# Side-chain replacements in a minibinder against a probable adenylyl-sulfate kinase

The target, a probable adenylyl-sulfate kinase from Synechocystis sp.: MQQRGVTIWLTGLSGAGKTTITHALEKKLRDSGYRLEVLDGDVVRTNLTKGLGFSKEDRDTNIRRIGFVSHLLTRNGVIVLVSAISPYAAIRQEVKHTIGDFLEVFVNAPLAVCEERDVKGLYAKARSGEIKGFTGIDDPYEPPTNPDVECRTDLEELDESVGKIWQKLVDLKYIEG

The starting binder, 72 residues long: RRWDDVDPARAARMTPAELIKDLLARALEQYGPGLHFAMHDDFGAASPESRANYFRVESFLERQIRLNLASR

This is the structural model for those sequences.
Amino acid sequence: MQQRGVTIWLTGLSGAGKTTITHALEKKLRDSGYRLEVLDGDVVRTNLTKGLGFSKEDRDTNIRRIGFVSHLLTRNGVIVLVSAISPYAAIRQEVKHTIGDFLEVFVNAPLAVCEERDVKGLYAKARSGEIKGFTGIDDPYEPPTNPDVECRTDLEELDESVGKIWQKLVDLKYIEG
Amino acid sequence: RRWDDVDPARAARMTPAELIKDLLARALEQYGPGLHFAMHDDFGAASPESRANYFRVESFLERQIRLNLASR
Repeated sequence: MQQRGVTIWLTGLSGAGKTTITHALEKKLRDSGYRLEVLDGDVVRTNLTKGLGFSKEDRDTNIRRIGFVSHLLTRNGVIVLVSAISPYAAIRQEVKHTIGDFLEVFVNAPLAVCEERDVKGLYAKARSGEIKGFTGIDDPYEPPTNPDVECRTDLEELDESVGKIWQKLVDLKYIEG
Repeated sequence: RRWDDVDPARAARMTPAELIKDLLARALEQYGPGLHFAMHDDFGAASPESRANYFRVESFLERQIRLNLASR
């Protein structure tokens, strides 16, 4: 069966809901019979564990690596879910242009909400100085200005967020409604 | 050649993403900083040799993806 490939790239702060949305969307796509790959937050985890002194150049390089893998998969008919903070707008735009079949999903919750959630204790460590270079605390996050989908996870339930991404895929003919 | 020495039975048991990441890591190890620069820094400023290696790696990885998908 030929399916259309597309990269679905979830960007947003740690704690915004990227992983939860990614897992739910993955399940829905698999249950509907689509072939997909998930490229998890290796870049995010690598940045967090190496966060002290980690450069913008190194973060951009990691995003380009994810983009390279995603592009090869996408142009061969694979649906690719990427979950990564990916804080810099310019590199996200570069990857989007390279891939073409690409949805930028802004998983948007205010910093204060993400800190309150703090599921992994990472914000507390960042505030104490135990972790340096933490996005949203001492490193910037540059929000998308024209995302393909925005999920206000502080204002909507999981099903609504997943449903918006799903409907966008249907509207653009990547999947059937 | 080590990076492109693929065991078909092992490759068939991997997901496309696992296979590509594995082979890409091997290619980066074998072709060194020039390939890394072409892929992750600035393709246009890379040497002709590094750009050629980029295309060789890209073509091989894409062929492996297609074989993997066809086996499913």

The site is mostly helical. Target F68, V69, L72 and L73 form a hydrophobic patch, bordered by R64 and R65 at one end and R75 and N76 at the other, with E37 on a nearby strand. The binder covers it with helices 2, 3 and 4 and adjoining loops.

All structures here are models, and the binding effects are computed estimates that no experiment has tested. Each design is made from the best one so far, called the parent.

## Design 1: T15->D/E62->Y/R72->Q

T15->D/E62->Y/R72->Q yields a binder predicted to grip the target far less firmly than the parent does. In the parent, binder T15 hydrogen-bonds to target E37, binder E62 forms a salt bridge with target R75 and a hydrogen bond with N76, and binder R72 has no lasting partner.

The variant cannot be placed reliably on the target, so its contacts are unknown. An aspartate beside target E37 could be repelled, and tyrosine may fit poorly, but these possibilities cannot be separated. The starting binder remains the parent.

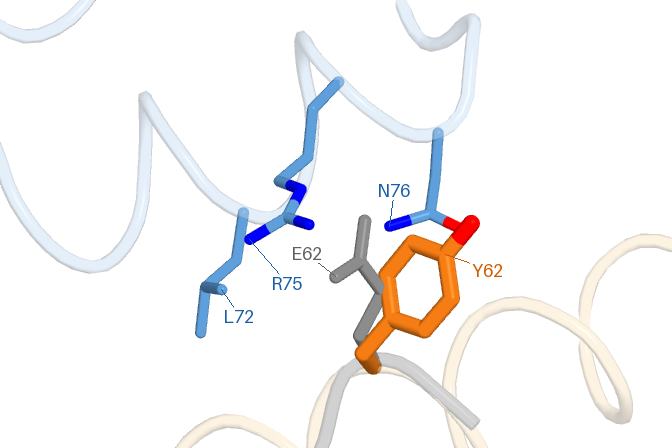
Binder E62->Y beside target L72, R75 and N76, with the old side chain gray, the new one orange and target residues blue. Only one of the repeated predictions is pictured each time, with dashes for its possible hydrogen bonds; the text counts only contacts that most of the models share.

## Design 2: Y54->L/E62->A/R72->E

Built into the parent, Y54->L/E62->A/R72->E greatly loosens predicted binding. Leucine at binder position 54 still meets target F68, though without an aromatic ring. Alanine at 62 gives up the polar bonds to target R75 and N76, and the terminal glutamate only grazes target R35.

Elsewhere, binder H40 loses its backbone hydrogen bond to target R64, and binder P16 leaves target E37. The lost aromatic pairing may matter, but no replacement is isolated, and none is kept.

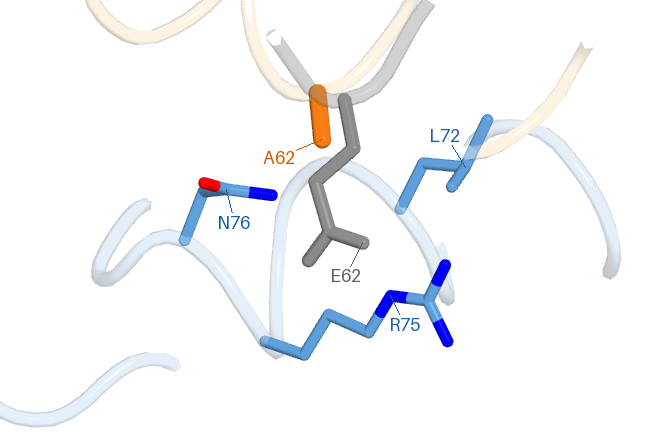
Binder E62->A with target L72, R75 and N76.

## Design 3: K21->I/L28->I/H36->E

After K21->I/L28->I/H36->E, predicted binding improves. Binder K21 lay against target V69, and isoleucine keeps that contact while also reaching V43 and L48. Binder H36 only brushed target T61 and R65, whereas glutamate forms a salt bridge with R65. Binder position 28 rests against that arginine before and after.

The gain plausibly comes from taking a charge out of a hydrophobic spot, giving the arginine an acidic partner, or both. It comes even though binder H40 loses its backbone hydrogen bond and binder D41 now lies near the like charge of target E94. This design becomes the parent.

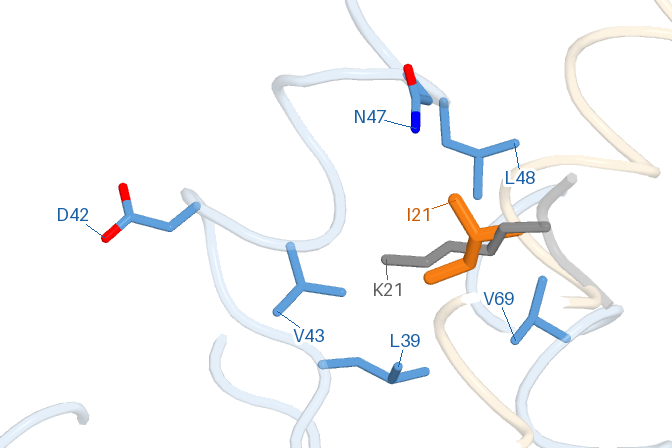
Binder K21->I among target L39, D42, V43, N47, L48 and V69.

## Design 4: A25->S/H40->A/E62->D

For A25->S/H40->A/E62->D, the computed verdict is neutral. Serine at binder position 25 turns a packing contact with target N47 into a hydrogen bond to its backbone. Alanine at 40 touches target R64 as histidine did, and aspartate at 62 retains the salt bridge to target R75 and the hydrogen bond to N76. Each position keeps its partners, which probably explains the even result. The parent is unchanged.

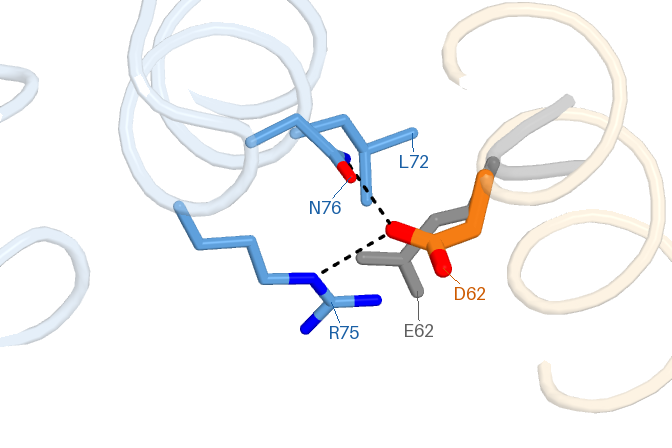
Binder E62->D beside target L72, R75 and N76.

## Design 5: H40->T/D41->P

The H40->T/D41->P variant is predicted to be a slightly stronger binder than the parent. Threonine maintains the binder loop's contact with target R64. Proline stays against target E94 but lacks the negative charge that aspartate brought there, and binder E36 gains a contact with target T61.

Relief of charge repulsion is a reasonable explanation, and proline may also stiffen the loop, though its effect is not separated from the threonine's. Both replacements are carried forward.

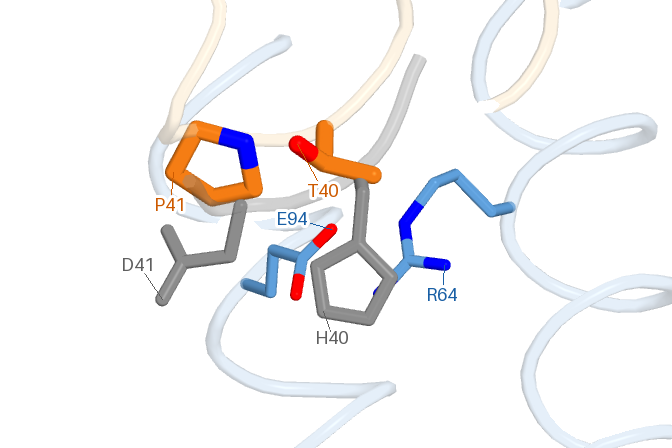
Binder H40->T/D41->P with target R64 and E94.

## Design 6: M39->L/L61->I

The likely effect of M39->L/L61->I is that modelled binding gets neither stronger nor weaker. Binder M39 spans target R65 and F68, while leucine reaches only F68. Isoleucine at binder position 61 keeps target L72 and adds F68.

Binder I20 also spreads further over the hydrophobic patch, while binder I65 slips off target L72. Packing seems to be redistributed with little net benefit, and the parent stays.

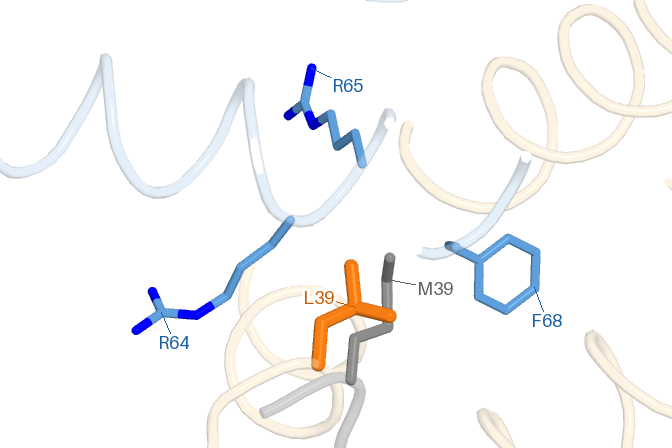
Binder M39->L beside target R64, R65 and F68.

## Design 7: I28->Y/M39->V

I28->Y/M39->V gives a binder expected to hold the target less firmly than the parent does. Tyrosine at binder position 28 keeps target R65, now with a hydrogen bond, and reaches L48. Valine at 39 leaves methionine's place against target R65 and F68 and lies among R64, G67, V95 and T98.

Binder A38 moves into contact with the target, while binder I21 loses target L48 and binder P16 loses target E37. The bulky ring or the branched valine, which suits a helix less well, may force a poorer fit despite the new contacts. Neither is kept.

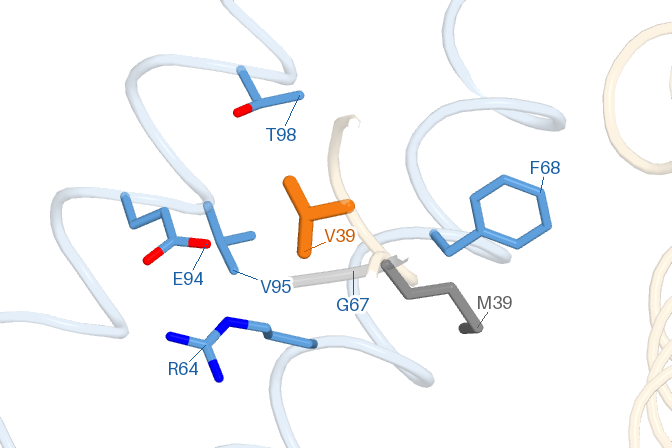
Binder M39->V, with the old binder laid onto the new pose, near target R64, G67, F68, E94, V95 and T98.

## Design 8: E18->Y/T40->E

Introduced into the parent, E18->Y/T40->E preserves predicted binding. Binder E18 has no consistent partner, and tyrosine only skims target N47. Glutamate at binder position 40 leans on target R64 as threonine did, with no salt bridge despite the opposite charges. Neither side chain appears to add a substantial interaction, and the parent is retained.

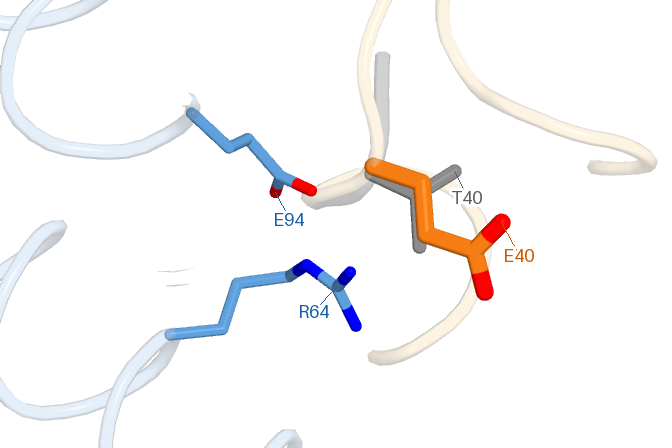
Binder T40->E with target R64 and E94.

## Design 9: E36->D/E62->D/Q64->E

After E36->D/E62->D/Q64->E, computed binding remains comparable. The shorter acids still form their salt bridges, binder D36 to target R65 and binder D62 to target R75. Binder position 64 makes no stable contact in either form.

Binder R66 loses its hydrogen bond to target N76 without evident net cost. The long, flexible target arginines can presumably accommodate either length of acid. The parent stays.

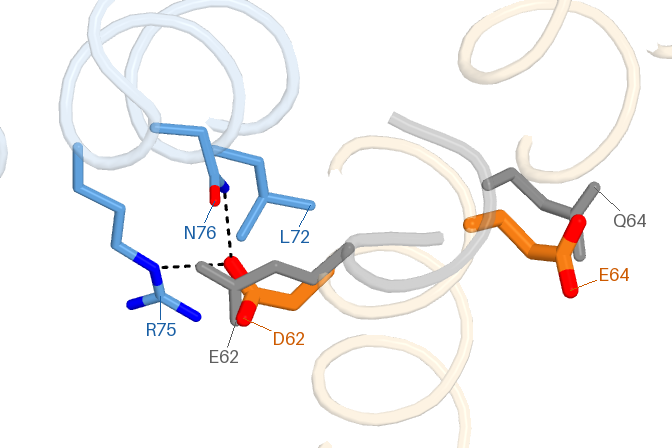
Binder E62->D/Q64->E with target L72, R75 and N76.

## Design 10: T40->S/L61->I

The prediction for T40->S/L61->I comes out neutral. Serine retains the binder loop's contact with target R64, and isoleucine again touches target F68 as well as L72. Meanwhile, binder I65 loses target L73 and N76. As in design 6, packing gained at one turn of helix 4 may be offset at the next. Neither replacement is carried forward.

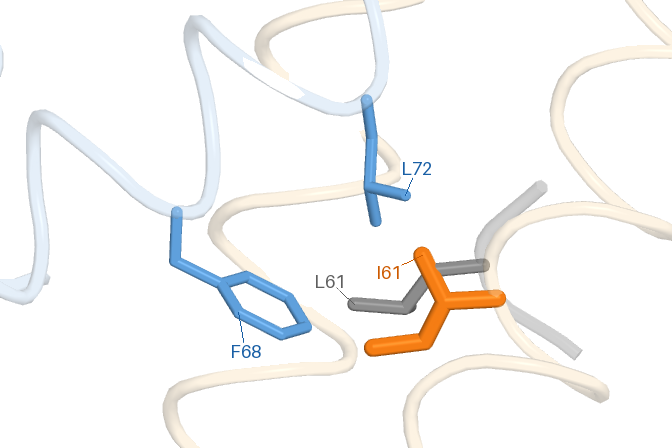
Binder L61->I beside target F68 and L72.

## Design 11: I20->A

Compared with the parent, the I20->A variant is modelled as the slightly stronger binder. Alanine still touches target V69, as isoleucine did. Binder L24 gains target R65 and binder R66 settles against target N76, while binder E36 and I65 lose contact with target T61 and N76, respectively.

The small gain belongs to this replacement alone. A smaller side chain may let helix 2 seat more comfortably, and alanine favors helices, but the contacts do not establish a cause. This design becomes the parent.

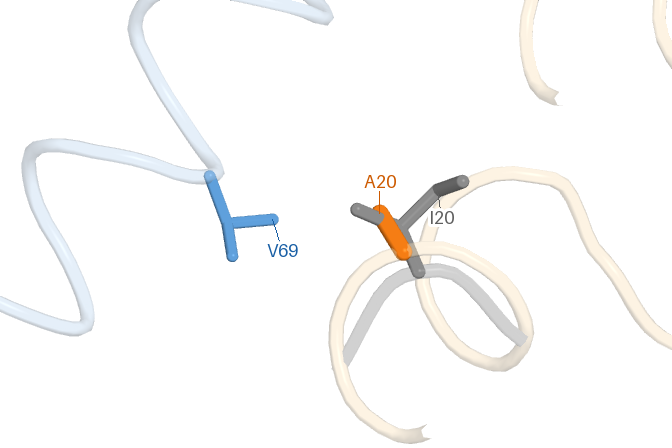
Binder I20->A beside target V69.

## Design 12: E62->S

E62->S is expected to leave binding neither stronger nor weaker. The binder gives up its salt bridge from this position to target R75 and its hydrogen bond to N76, and serine makes only glancing contact with those residues and L72.

Such polar bonds may be worth little because water competes for them, and binder E58 still offers target R75 an acid. This suggests that losing the E62 bonds does not by itself explain designs 1 and 2, although their parent was different. Glutamate stays in the parent.

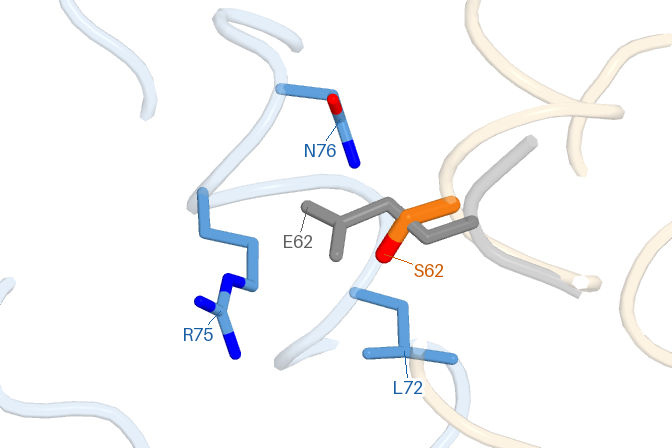
Binder E62->S with target L72, R75 and N76.

## Design 13: P41->I/V57->W

P41->I/V57->W produces a binder with a far weaker predicted grip than the parent's. Isoleucine at binder position 41 loses proline's contact with target E94. Tryptophan at 57 meets target F68, as valine did, but binder Y54 no longer reaches that ring.

Binder M39 also loses target R65, and the hydrogen bond from binder T15 to target E37 disappears. The large indole may crowd the packing around target F68, though the altered loop could contribute too. Both replacements are dropped.

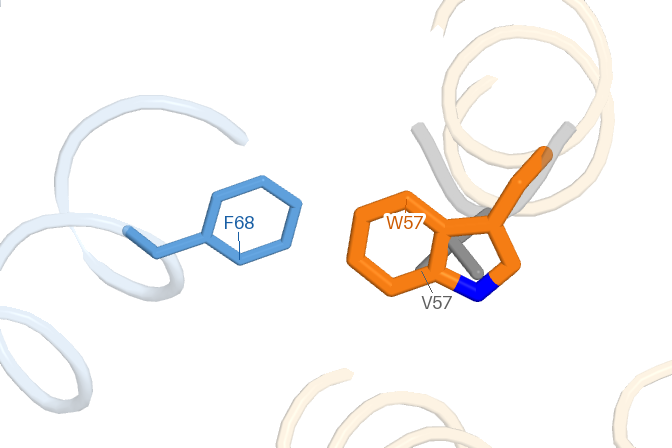
Binder V57->W beside target F68.

## Design 14: M39->F/P41->K/I65->W

Placed in the parent, M39->F/P41->K/I65->W sharply loosens modelled binding. Phenylalanine at binder position 39 keeps target F68 but loses R65. Lysine at 41 adds a salt bridge with target E94, yet also approaches the positive R64. Tryptophan at 65 stays on target L73 and exchanges L72 for N76 and V78.

The whole binder shifts, its T15 losing the bond to target E37 and its I21 and L24 leaving target L48. The larger rings may not fit the original pose, but the individual effects are unresolved. The parent is unchanged.

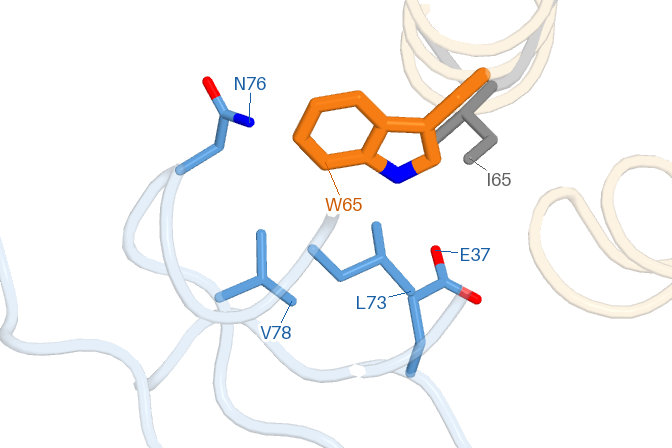
Binder I65->W, with the old binder laid onto the new pose, near target E37, L73, N76 and V78.

## The best design and what the target wants

Design 11 is the best overall. It carries I20->A/K21->I/L28->I/H36->E/H40->T/D41->P and is predicted to bind far better than the start, with a confidently modelled interface.

Its sequence: RRWDDVDPARAARMTPAELAIDLLARAIEQYGPGLEFAMTPDFGAASPESRANYFRVESFLERQIRLNLASR

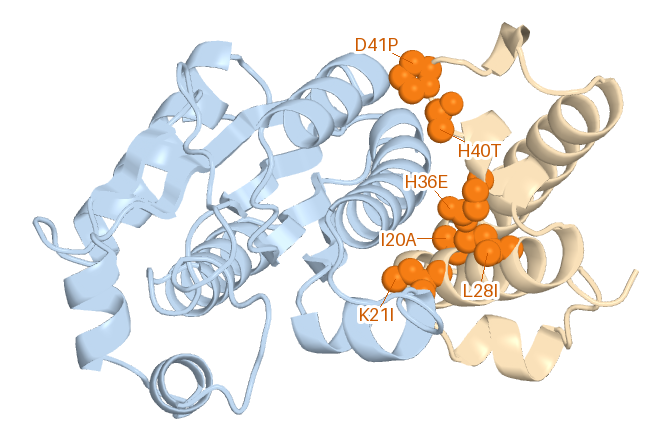
The whole final complex, with the target pale blue, the binder pale orange and side chains that differ from the start as orange spheres.

The predictions favor a hydrophobic binder face built mostly from moderately sized side chains. Binder I21 and L24 cover the region of target L48, F68 and V69, with a small residue preferred at binder position 20. Binder M39, Y54 and V57 surround target F68, and binder L61, I65 and L69 continue across target L72, L73 and V78. Leucine at binder position 39 and isoleucine at 61 appear tolerated.

Around this core, the favored designs put either acid at binder position 36 opposite target R65, proline at 41 beside target E94, and threonine at 15 bonded to target E37. Binder E58, E62 and R66 meet target R75 and N76, although aspartate or serine serves about as well at 62. Binder position 40 accepts a range of side chains.

The models argue against placing like charges together, adding large aromatics at binder positions 28, 39, 57 or 65, and removing the ring at 54. These cautions are inferred from combined replacements, but the pattern recurs: new local contacts can accompany weaker predicted binding when the surrounding fit is disturbed.